Substitutions in a minibinder against a Corynebacterium DUF488 domain-containing protein

The surface that the binder covered on this Corynebacterium DUF488 domain-containing protein was part loop and part helix, with hydrophobic side chains lying among arginines and lysines. All structures and effects on binding described here are estimates from a structure prediction model, presumably reasonable but never measured.

The target sequence: MITTEKIHDQPAEGEGTRILVDRLWPRGVKKATAPVDEWLKGLAPSPELRKDWGHDPARFSEFADRYRSELDERLAAYKDTDTSGDDGDSSGSDSDSEVSQVGEMRDRAASGENIILVFAAKDRVFNHAVVLKAWLDEHTR

The starting binder, 81 residues long: MTMKEAVELADDFVKMVNATHKMSPGEIYNDLNNAKEMLKYANLFIDDLEKSGDKSEEAKRYYALLLEKRAQLKKVIKKLQ

Backbone model:
Amino acid sequence: MITTEKIHDQPAEGEGTRILVDRLWPRGVKKATAPVDEWLKGLAPSPELRKDWGHDPARFSEFADRYRSELDERLAAYKDTDTSGDDGDSSGSDSDSEVSQVGEMRDRAASGENIILVFAAKDRVFNHAVVLKAWLDEHTR
Amino acid sequence: MTMKEAVELADDFVKMVNATHKMSPGEIYNDLNNAKEMLKYANLFIDDLEKSGDKSEEAKRYYALLLEKRAQLKKVIKKLQ
Repeated sequence: MITTEKIHDQPAEGEGTRILVDRLWPRGVKKATAPVDEWLKGLAPSPELRKDWGHDPARFSEFADRYRSELDERLAAYKDTDTSGDDGDSSGSDSDSEVSQVGEMRDRAASGENIILVFAAKDRVFNHAVVLKAWLDEHTR
Repeated sequence: MTMKEAVELADDFVKMVNATHKMSPGEIYNDLNNAKEMLKYANLFIDDLEKSGDKSEEAKRYYALLLEKRAQLKKVIKKLQ
């Protein structure tokens, strides 16, 4: 089961793996006591997409389409690395960690792990975690 | 991320790091990550302003602020590295 939760809300206890899906560590959240099990910033939208969107709710549909395309590309790249020959170059680039993080998250969700996608955005409806949840649900059923 | 948000986040972050006397290894890791991400946003907005040729007073003001925050973020990264 996949759910979303705003980082500044009071967390529910013992309900799954709490995964922060933002590229920036949230302001006002103490690192030592944060209700976050993993920080997987490679699941988040690219900085370019975040800049282009500008948190404009009127453009959320366009943002969501572009973010789904980013996720699709990372998953496709992940699947291709399982079939690549000797030319697999595991460079330490940010795109490689984004590929592995999206692919592995999809596999964990498909295996039935309970996942809580934690986000810092003010808007609880028009945010990237809502898009990511829907994308994972679509790719695990 | 808007240009105003990017400048405000960087400013608050630099002030917080400069006021902090001790950091755990985990705090250093998270702060180094955030400094690098904020630097990416600063560079993206600086590039946009340089390419646009926008000569408005607002654009000039944000350009100067972004250059200042970029320099400050580079110093923070060096300090935390």

The target's loops contributed Arg23, Leu24, Trp25, Arg27, Lys31 and Trp39 to the site, and its helices contributed Lys41, Pro47, Glu48, Arg50 and Lys51. Each binder mutant was made from, and compared with, the parent sequence, meaning the best design up to that point.

The first mutant, p.Met16Tyr, was predicted to outperform the parent sequence. The starting binder could not be placed reliably on the target, and the new tyrosine, in helix 1, made no consistent contact, so the contacts did not explain the gain. The substitution was carried forward.

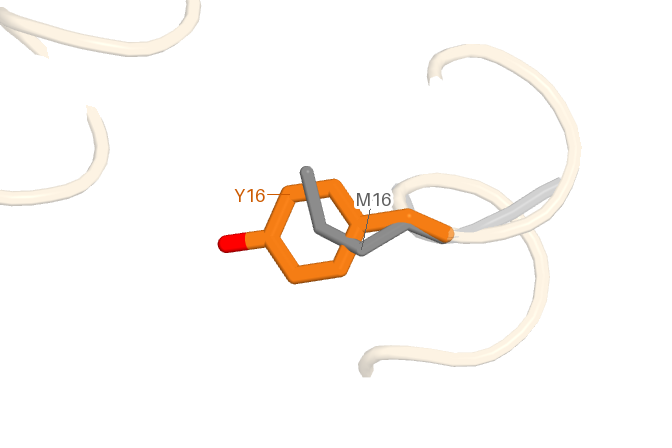
The site of p.Met16Tyr, with the old side chain gray and the new one orange; target residues, blue in close-ups, are too distant to be drawn here. These views use one predicted model apiece and draw its polar contacts as dashes; the description keeps to bonds found in a majority of the models.

With p.Phe13Trp, predicted binding came out weaker than for the parent sequence. The phenylalanine in helix 1 had no lasting contact with the target, whereas tryptophan lay against target Arg27. The larger ring may have cost more to accommodate than that contact returned.

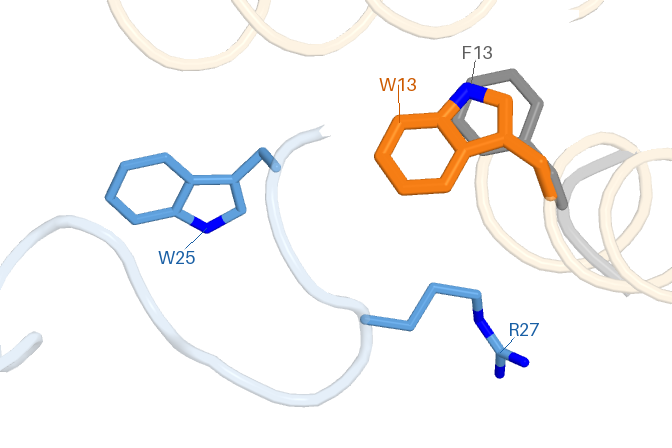
The p.Phe13Trp substitution with target Trp25 and Arg27.

Judged against the parent sequence, p.Asn34Phe/p.Tyr41Arg greatly diminished modelled binding. In binder helix 2, Asn34 had rested against target Leu24 and Trp25 and hydrogen-bonded to the Trp25 backbone, while binder Tyr41 had covered target Pro47. The mutant had no dependable placement, and this pairing could not apportion the blame.

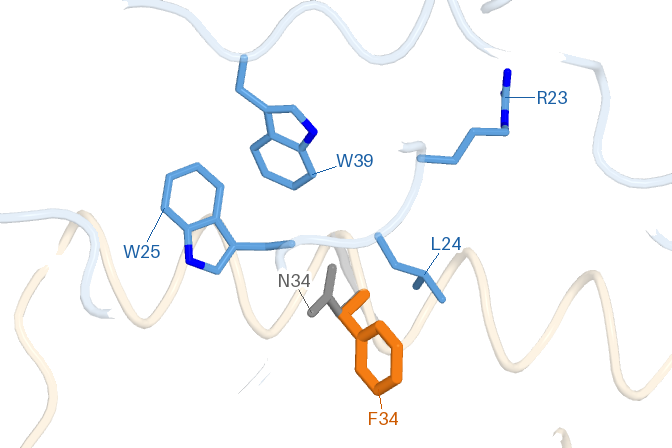
The p.Asn34Phe substitution, laid onto the earlier design's pose, with target Arg23, Leu24, Trp25 and Trp39.

The binder with p.Glu37Asp was a weaker predicted hit than the parent sequence. Its helix 2 glutamate had packed against target Arg23 and Leu24 and formed a salt bridge with the arginine. With aspartate the pose became uncertain, suggesting that the same charge, one methylene shorter, lacked the necessary reach.

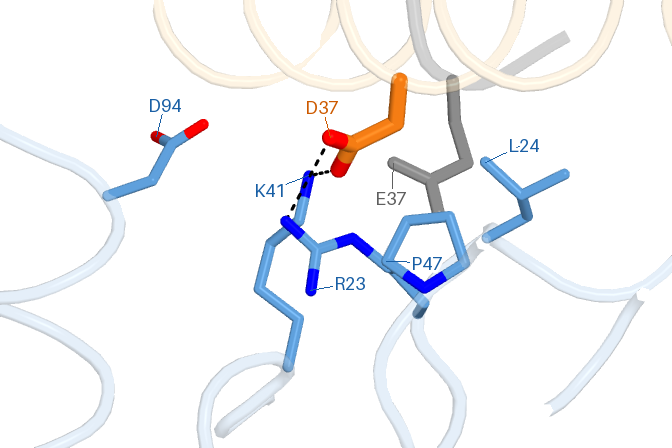
The p.Glu37Asp substitution with target Arg23, Leu24, Lys41 and Pro47.

Against this target, p.Asn34Phe alone was computed to make a far worse binder than the parent sequence. Again no reliable pose emerged, so this substitution sufficed for a large loss without any change at binder position 41. A phenyl ring cannot replace the amide's hydrogen bond to target Trp25, and it probably crowded the loop too.

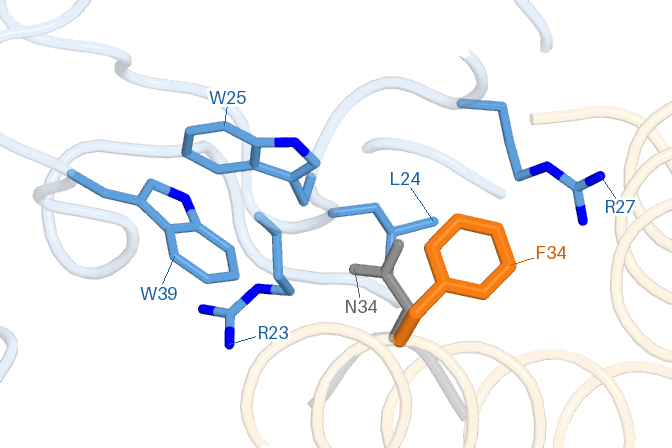
The p.Asn34Phe substitution with target Arg23, Leu24, Trp25, Arg27 and Trp39.

When it carried p.Glu37Asp/p.Leu44Glu, the binder was expected to fall far short of the parent sequence. Binder Leu44, in helix 2, had lain across target Pro47, Glu48 and Lys51, and the mutant found no convincing position. The loss exceeded that from the aspartate alone, perhaps because a carboxylate had replaced a hydrophobic contact beside target Glu48.

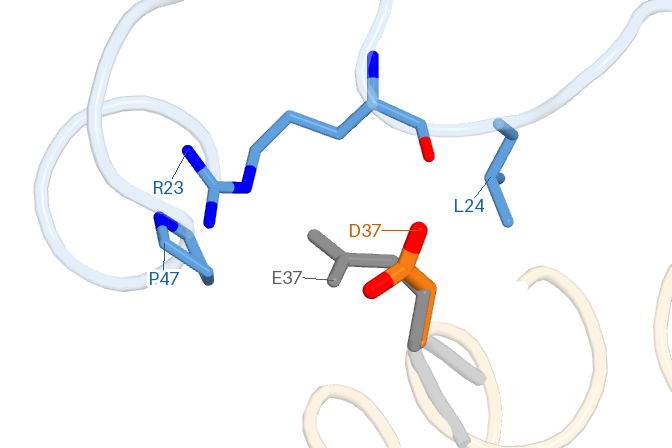
The p.Glu37Asp substitution, laid onto the earlier design's pose, with target Arg23, Leu24 and Pro47.

On assessment, p.Phe13His/p.Tyr41Trp was predicted to outperform the parent sequence by a wide margin. Binder His13, like the phenylalanine, made no steady contact. Where binder Tyr41 had met only target Pro47, tryptophan spanned target Leu24, Pro47 and Arg50 and hydrogen-bonded to the Pro47 backbone. Binder Glu37 also gained a salt bridge with target Lys41. The indole, with its broad face and NH donor, seemed the likelier cause, but neither substitution was tested alone. Both were kept.

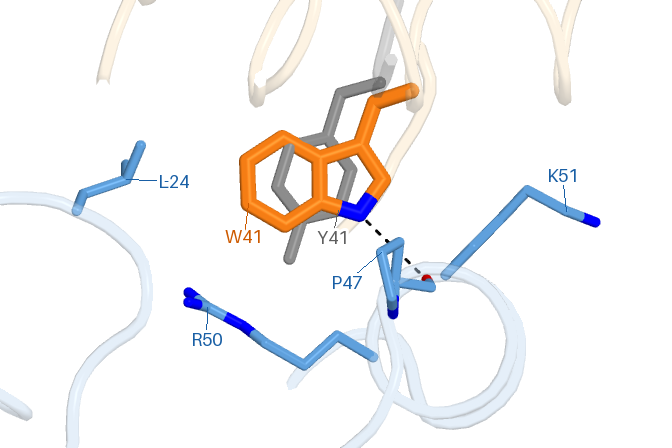
The p.Tyr41Trp substitution with target Leu24, Pro47, Arg50 and Lys51.

With p.Asn30Asp, computed binding came out much weaker than for the parent sequence. This helix 2 position retained its packing against target Trp25 and added a salt bridge with target Lys31, so the contacts did not account for the loss. One possibility was the cost of stripping water from a charge beside the indole.

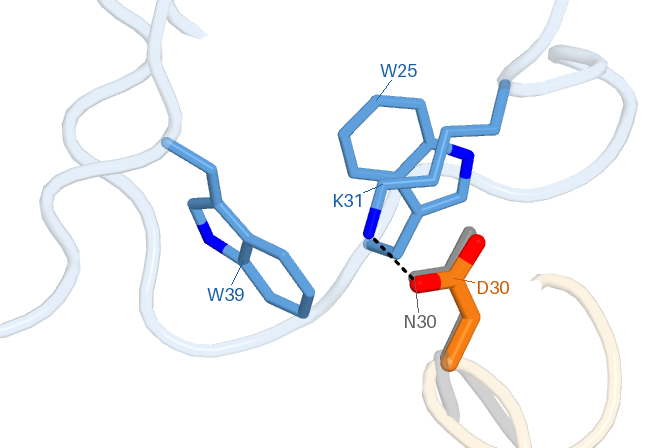
The p.Asn30Asp substitution with target Trp25, Lys31 and Trp39.

Relative to the parent sequence, p.Met1His sharply reduced predicted binding. The methionine, in the binder's terminal loop, had leaned on target Arg50 and shared a backbone-to-backbone hydrogen bond with it, whereas histidine only grazed target Gly54. Binder Trp41 also lost its packing against target Leu24 and Pro47 and its hydrogen bond, suggesting that the terminus helped to seat helix 2.

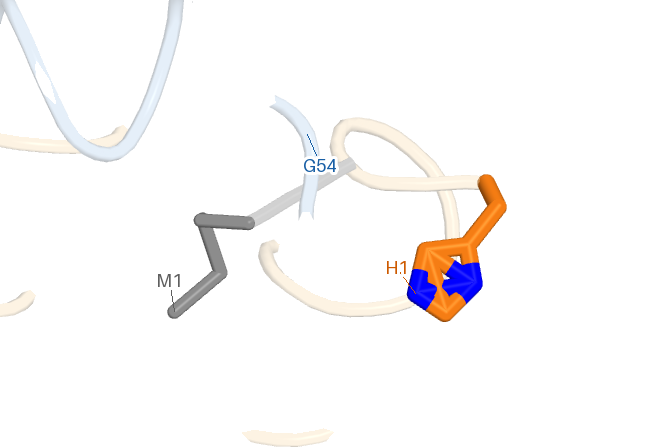
The p.Met1His substitution with target Gly54, the old binder laid onto the new pose.

The binder with p.Leu44Trp was a much weaker modelled hit than the parent sequence. The leucine's contacts with target Pro47, Glu48 and Lys51 gave way to an uncertain pose. Taken with the earlier glutamate, this implied a site suited to a hydrophobic side chain of moderate size.

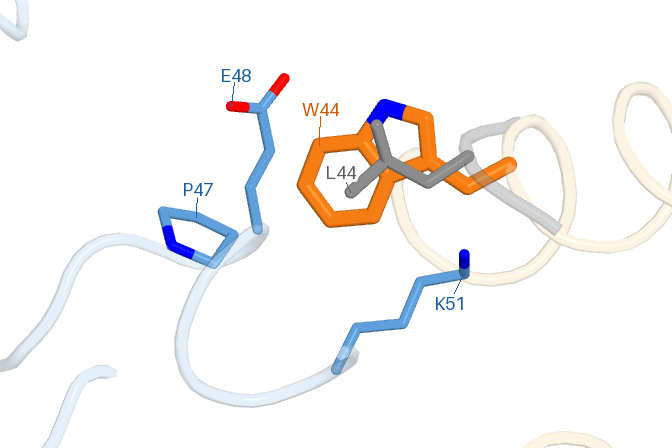
The p.Leu44Trp substitution with target Pro47, Glu48 and Lys51.

For this target, the p.Asn34Tyr mutant was predicted to be a far worse binder than the parent sequence. Like the phenylalanine mutant, it could not be placed with confidence. A hydroxyl at the tip of a large ring apparently could not reproduce the small amide's fit against target Leu24 and the Trp25 backbone.

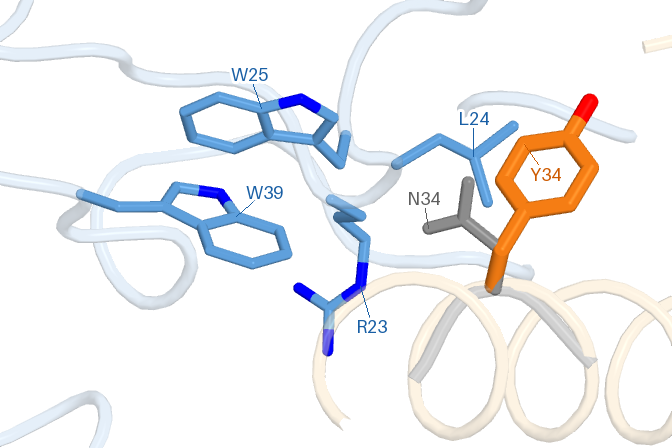
The p.Asn34Tyr substitution, laid onto the earlier design's pose, with target Arg23, Leu24, Trp25 and Trp39.

Once p.Tyr16Glu was included, the binder was expected to underperform the parent sequence badly. The tyrosine had only brushed target Arg27, and glutamate made no persistent contact, although binder Asp12 now met that arginine. Such small changes explained little. Since tyrosine also ranked above methionine, its ring may have helped to position helix 1.

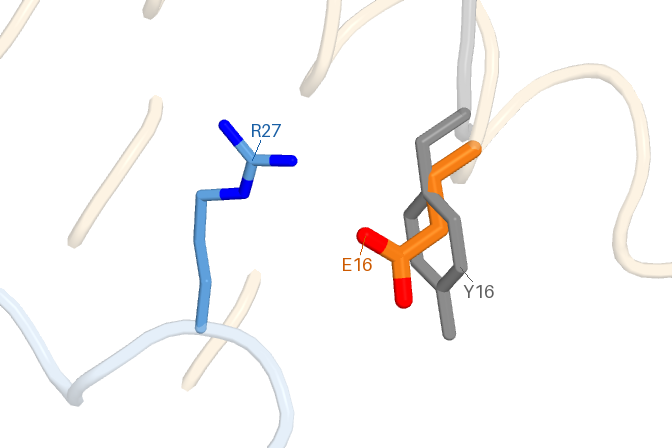
The p.Tyr16Glu substitution with target Arg27.

Assessed next, p.Lys40Ile was predicted to outperform the parent sequence. The lysine in helix 2 had put a positive charge near target Arg23, whereas isoleucine packed against target Pro47. The substitution plausibly exchanged a repulsion for a hydrophobic contact, and it was carried forward.

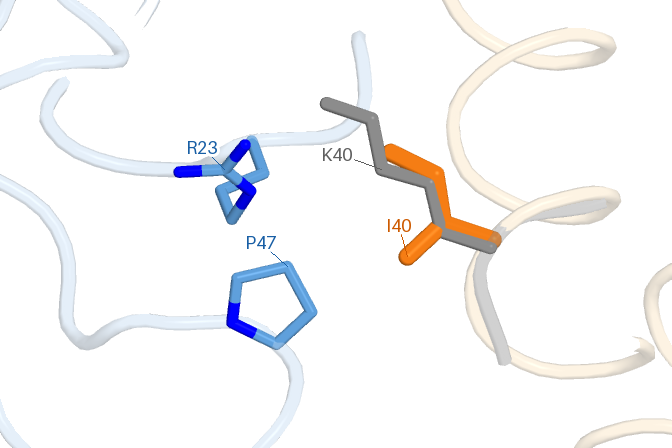
The p.Lys40Ile substitution with target Arg23 and Pro47.

With p.Glu37His, modelled binding came out far weaker than for the parent sequence. The glutamate had bridged target Arg23 and Lys41 while touching target Leu24, and histidine left no trustworthy pose. A largely neutral ring was presumably a poor partner for two positive charges.

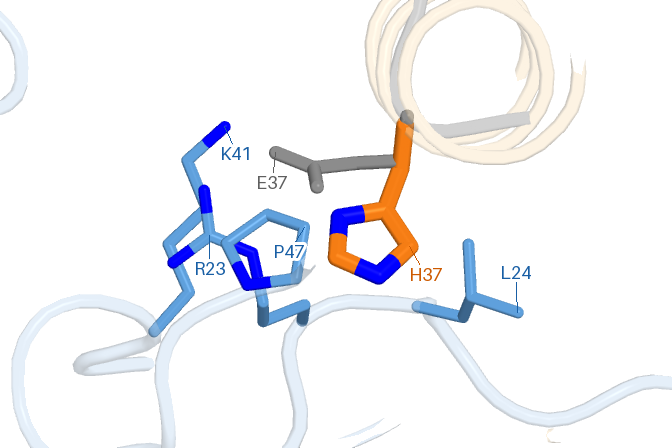
The p.Glu37His substitution, laid onto the earlier design's pose, with target Arg23, Leu24, Lys41 and Pro47.

Judged against the parent sequence, p.Met38Leu left predicted binding about unchanged. In helix 2, leucine turned a glancing contact with target Leu24 into fuller packing, and binder Trp41 picked up target Arg23. The extra contacts brought no evident advantage, and methionine stayed.

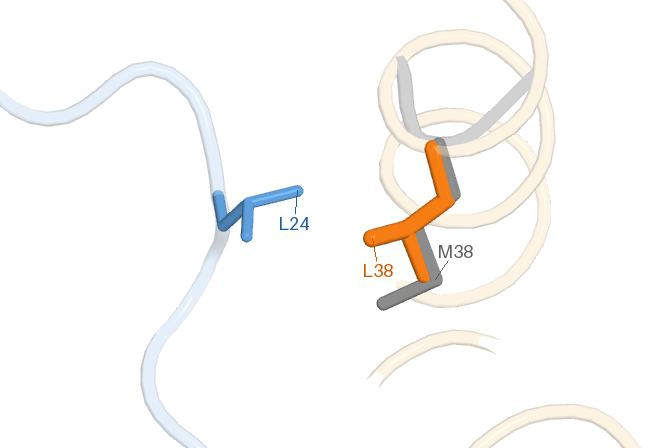
The p.Met38Leu substitution with target Leu24.

The binder with p.Ile40Trp was a much weaker computed hit than the parent sequence. Both side chains rested on target Pro47, so the contacts left the loss unexplained. The indole may have been too bulky for a space that suited isoleucine.

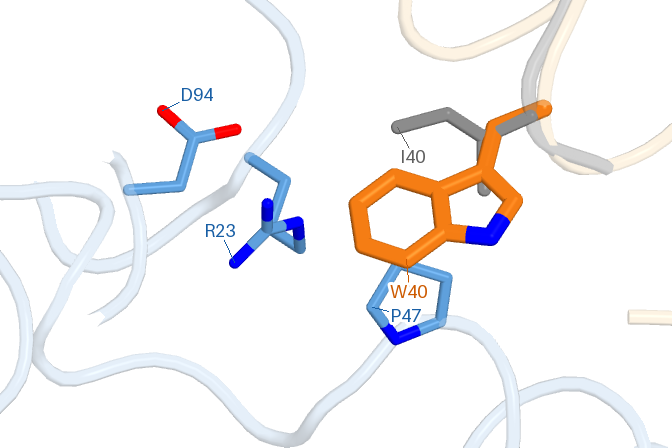
The p.Ile40Trp substitution with target Arg23, Pro47 and Asp94.

Tried again with binder Ile40 in place, p.Asn30Asp gave a worse predicted binder than the parent sequence. Aspartate once more kept the contact with target Trp25 and paired with target Lys31. In neither background did the added salt bridge translate into a gain.

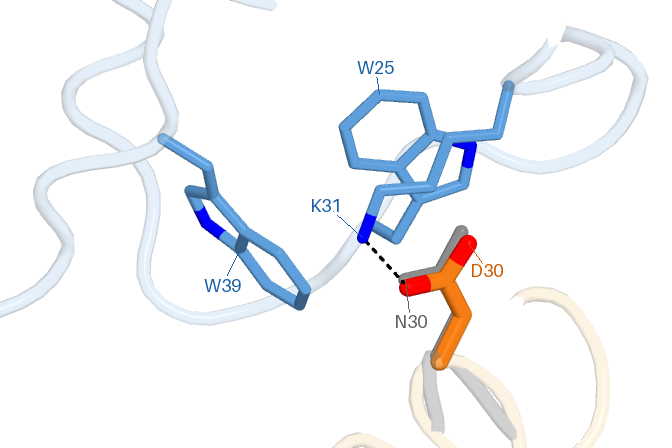
The p.Asn30Asp substitution with target Trp25, Lys31 and Trp39.

When it carried p.Met1Asn/p.Asp48Arg, the binder was expected to trail the parent sequence by a long way. The asparagine lost the methionine's hold on target Arg50, and binder Trp41 again parted from target Pro47. In helix 2, binder Asp48 had formed a salt bridge with target Lys51, whereas arginine brought a like charge near that lysine and paired with target Asp52. Either substitution could have contributed.

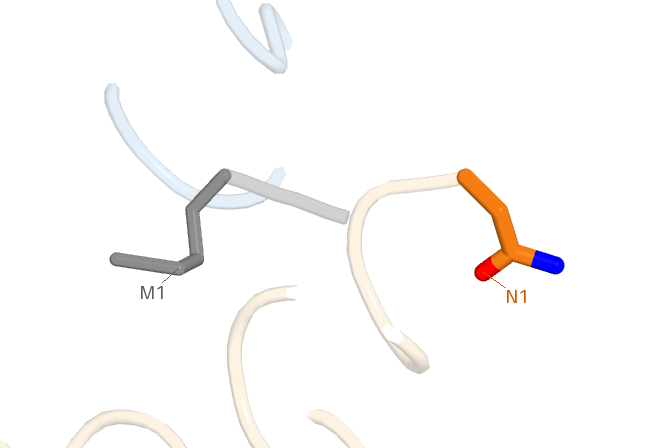
The site of p.Met1Asn, the old binder laid onto the new pose, with no target residue near enough to be drawn.

The best design overall carried p.Phe13His/p.Met16Tyr/p.Lys40Ile/p.Tyr41Trp. It had a confidently modelled interface and was predicted to bind far better than the start.

Its sequence: MTMKEAVELADDHVKYVNATHKMSPGEIYNDLNNAKEMLIWANLFIDDLEKSGDKSEEAKRYYALLLEKRAQLKKVIKKLQ

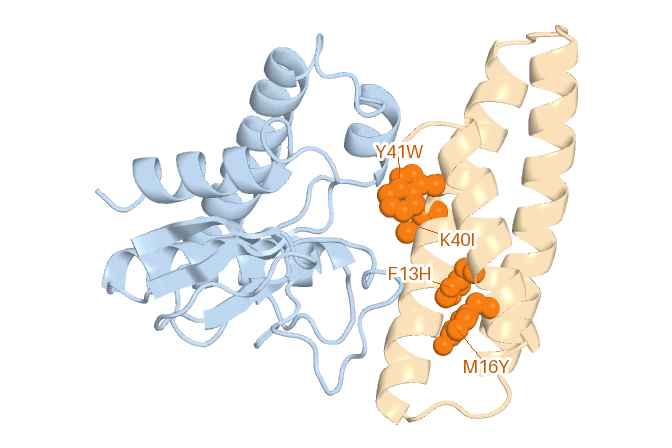
The whole final complex, with the target pale blue, the binder pale orange and the side chains that differ from the start as orange spheres.

The predictions favored an interface carried by binder helix 2. Facing the target loops, they preferred neutral Asn30 against target Trp25, the small amide of binder Asn34 at that residue's backbone, and binder Glu37, with the length and charge to bridge target Arg23 and Lys41. Binder Tyr29 and Asn33 lay against target Trp39 but were never varied. Around target Pro47, the favored binder residues were medium-sized aliphatics at 40 and 44 and tryptophan at 41, the last introduced together with His13. Binder Phe45 and Asp48 met target Lys51. Outside that helix, the predictions favored binder Met1 on target Arg50 and binder Tyr16 beside target Arg27.

In the binder, they argued against aromatic rings at 34, tryptophan at 13, 40 or 44, acids at 16, 30 and probably 44, lysine at 40, a shorter or neutral side chain at 37, and replacement of Met1. An added contact or salt bridge was not in itself enough to improve predicted binding.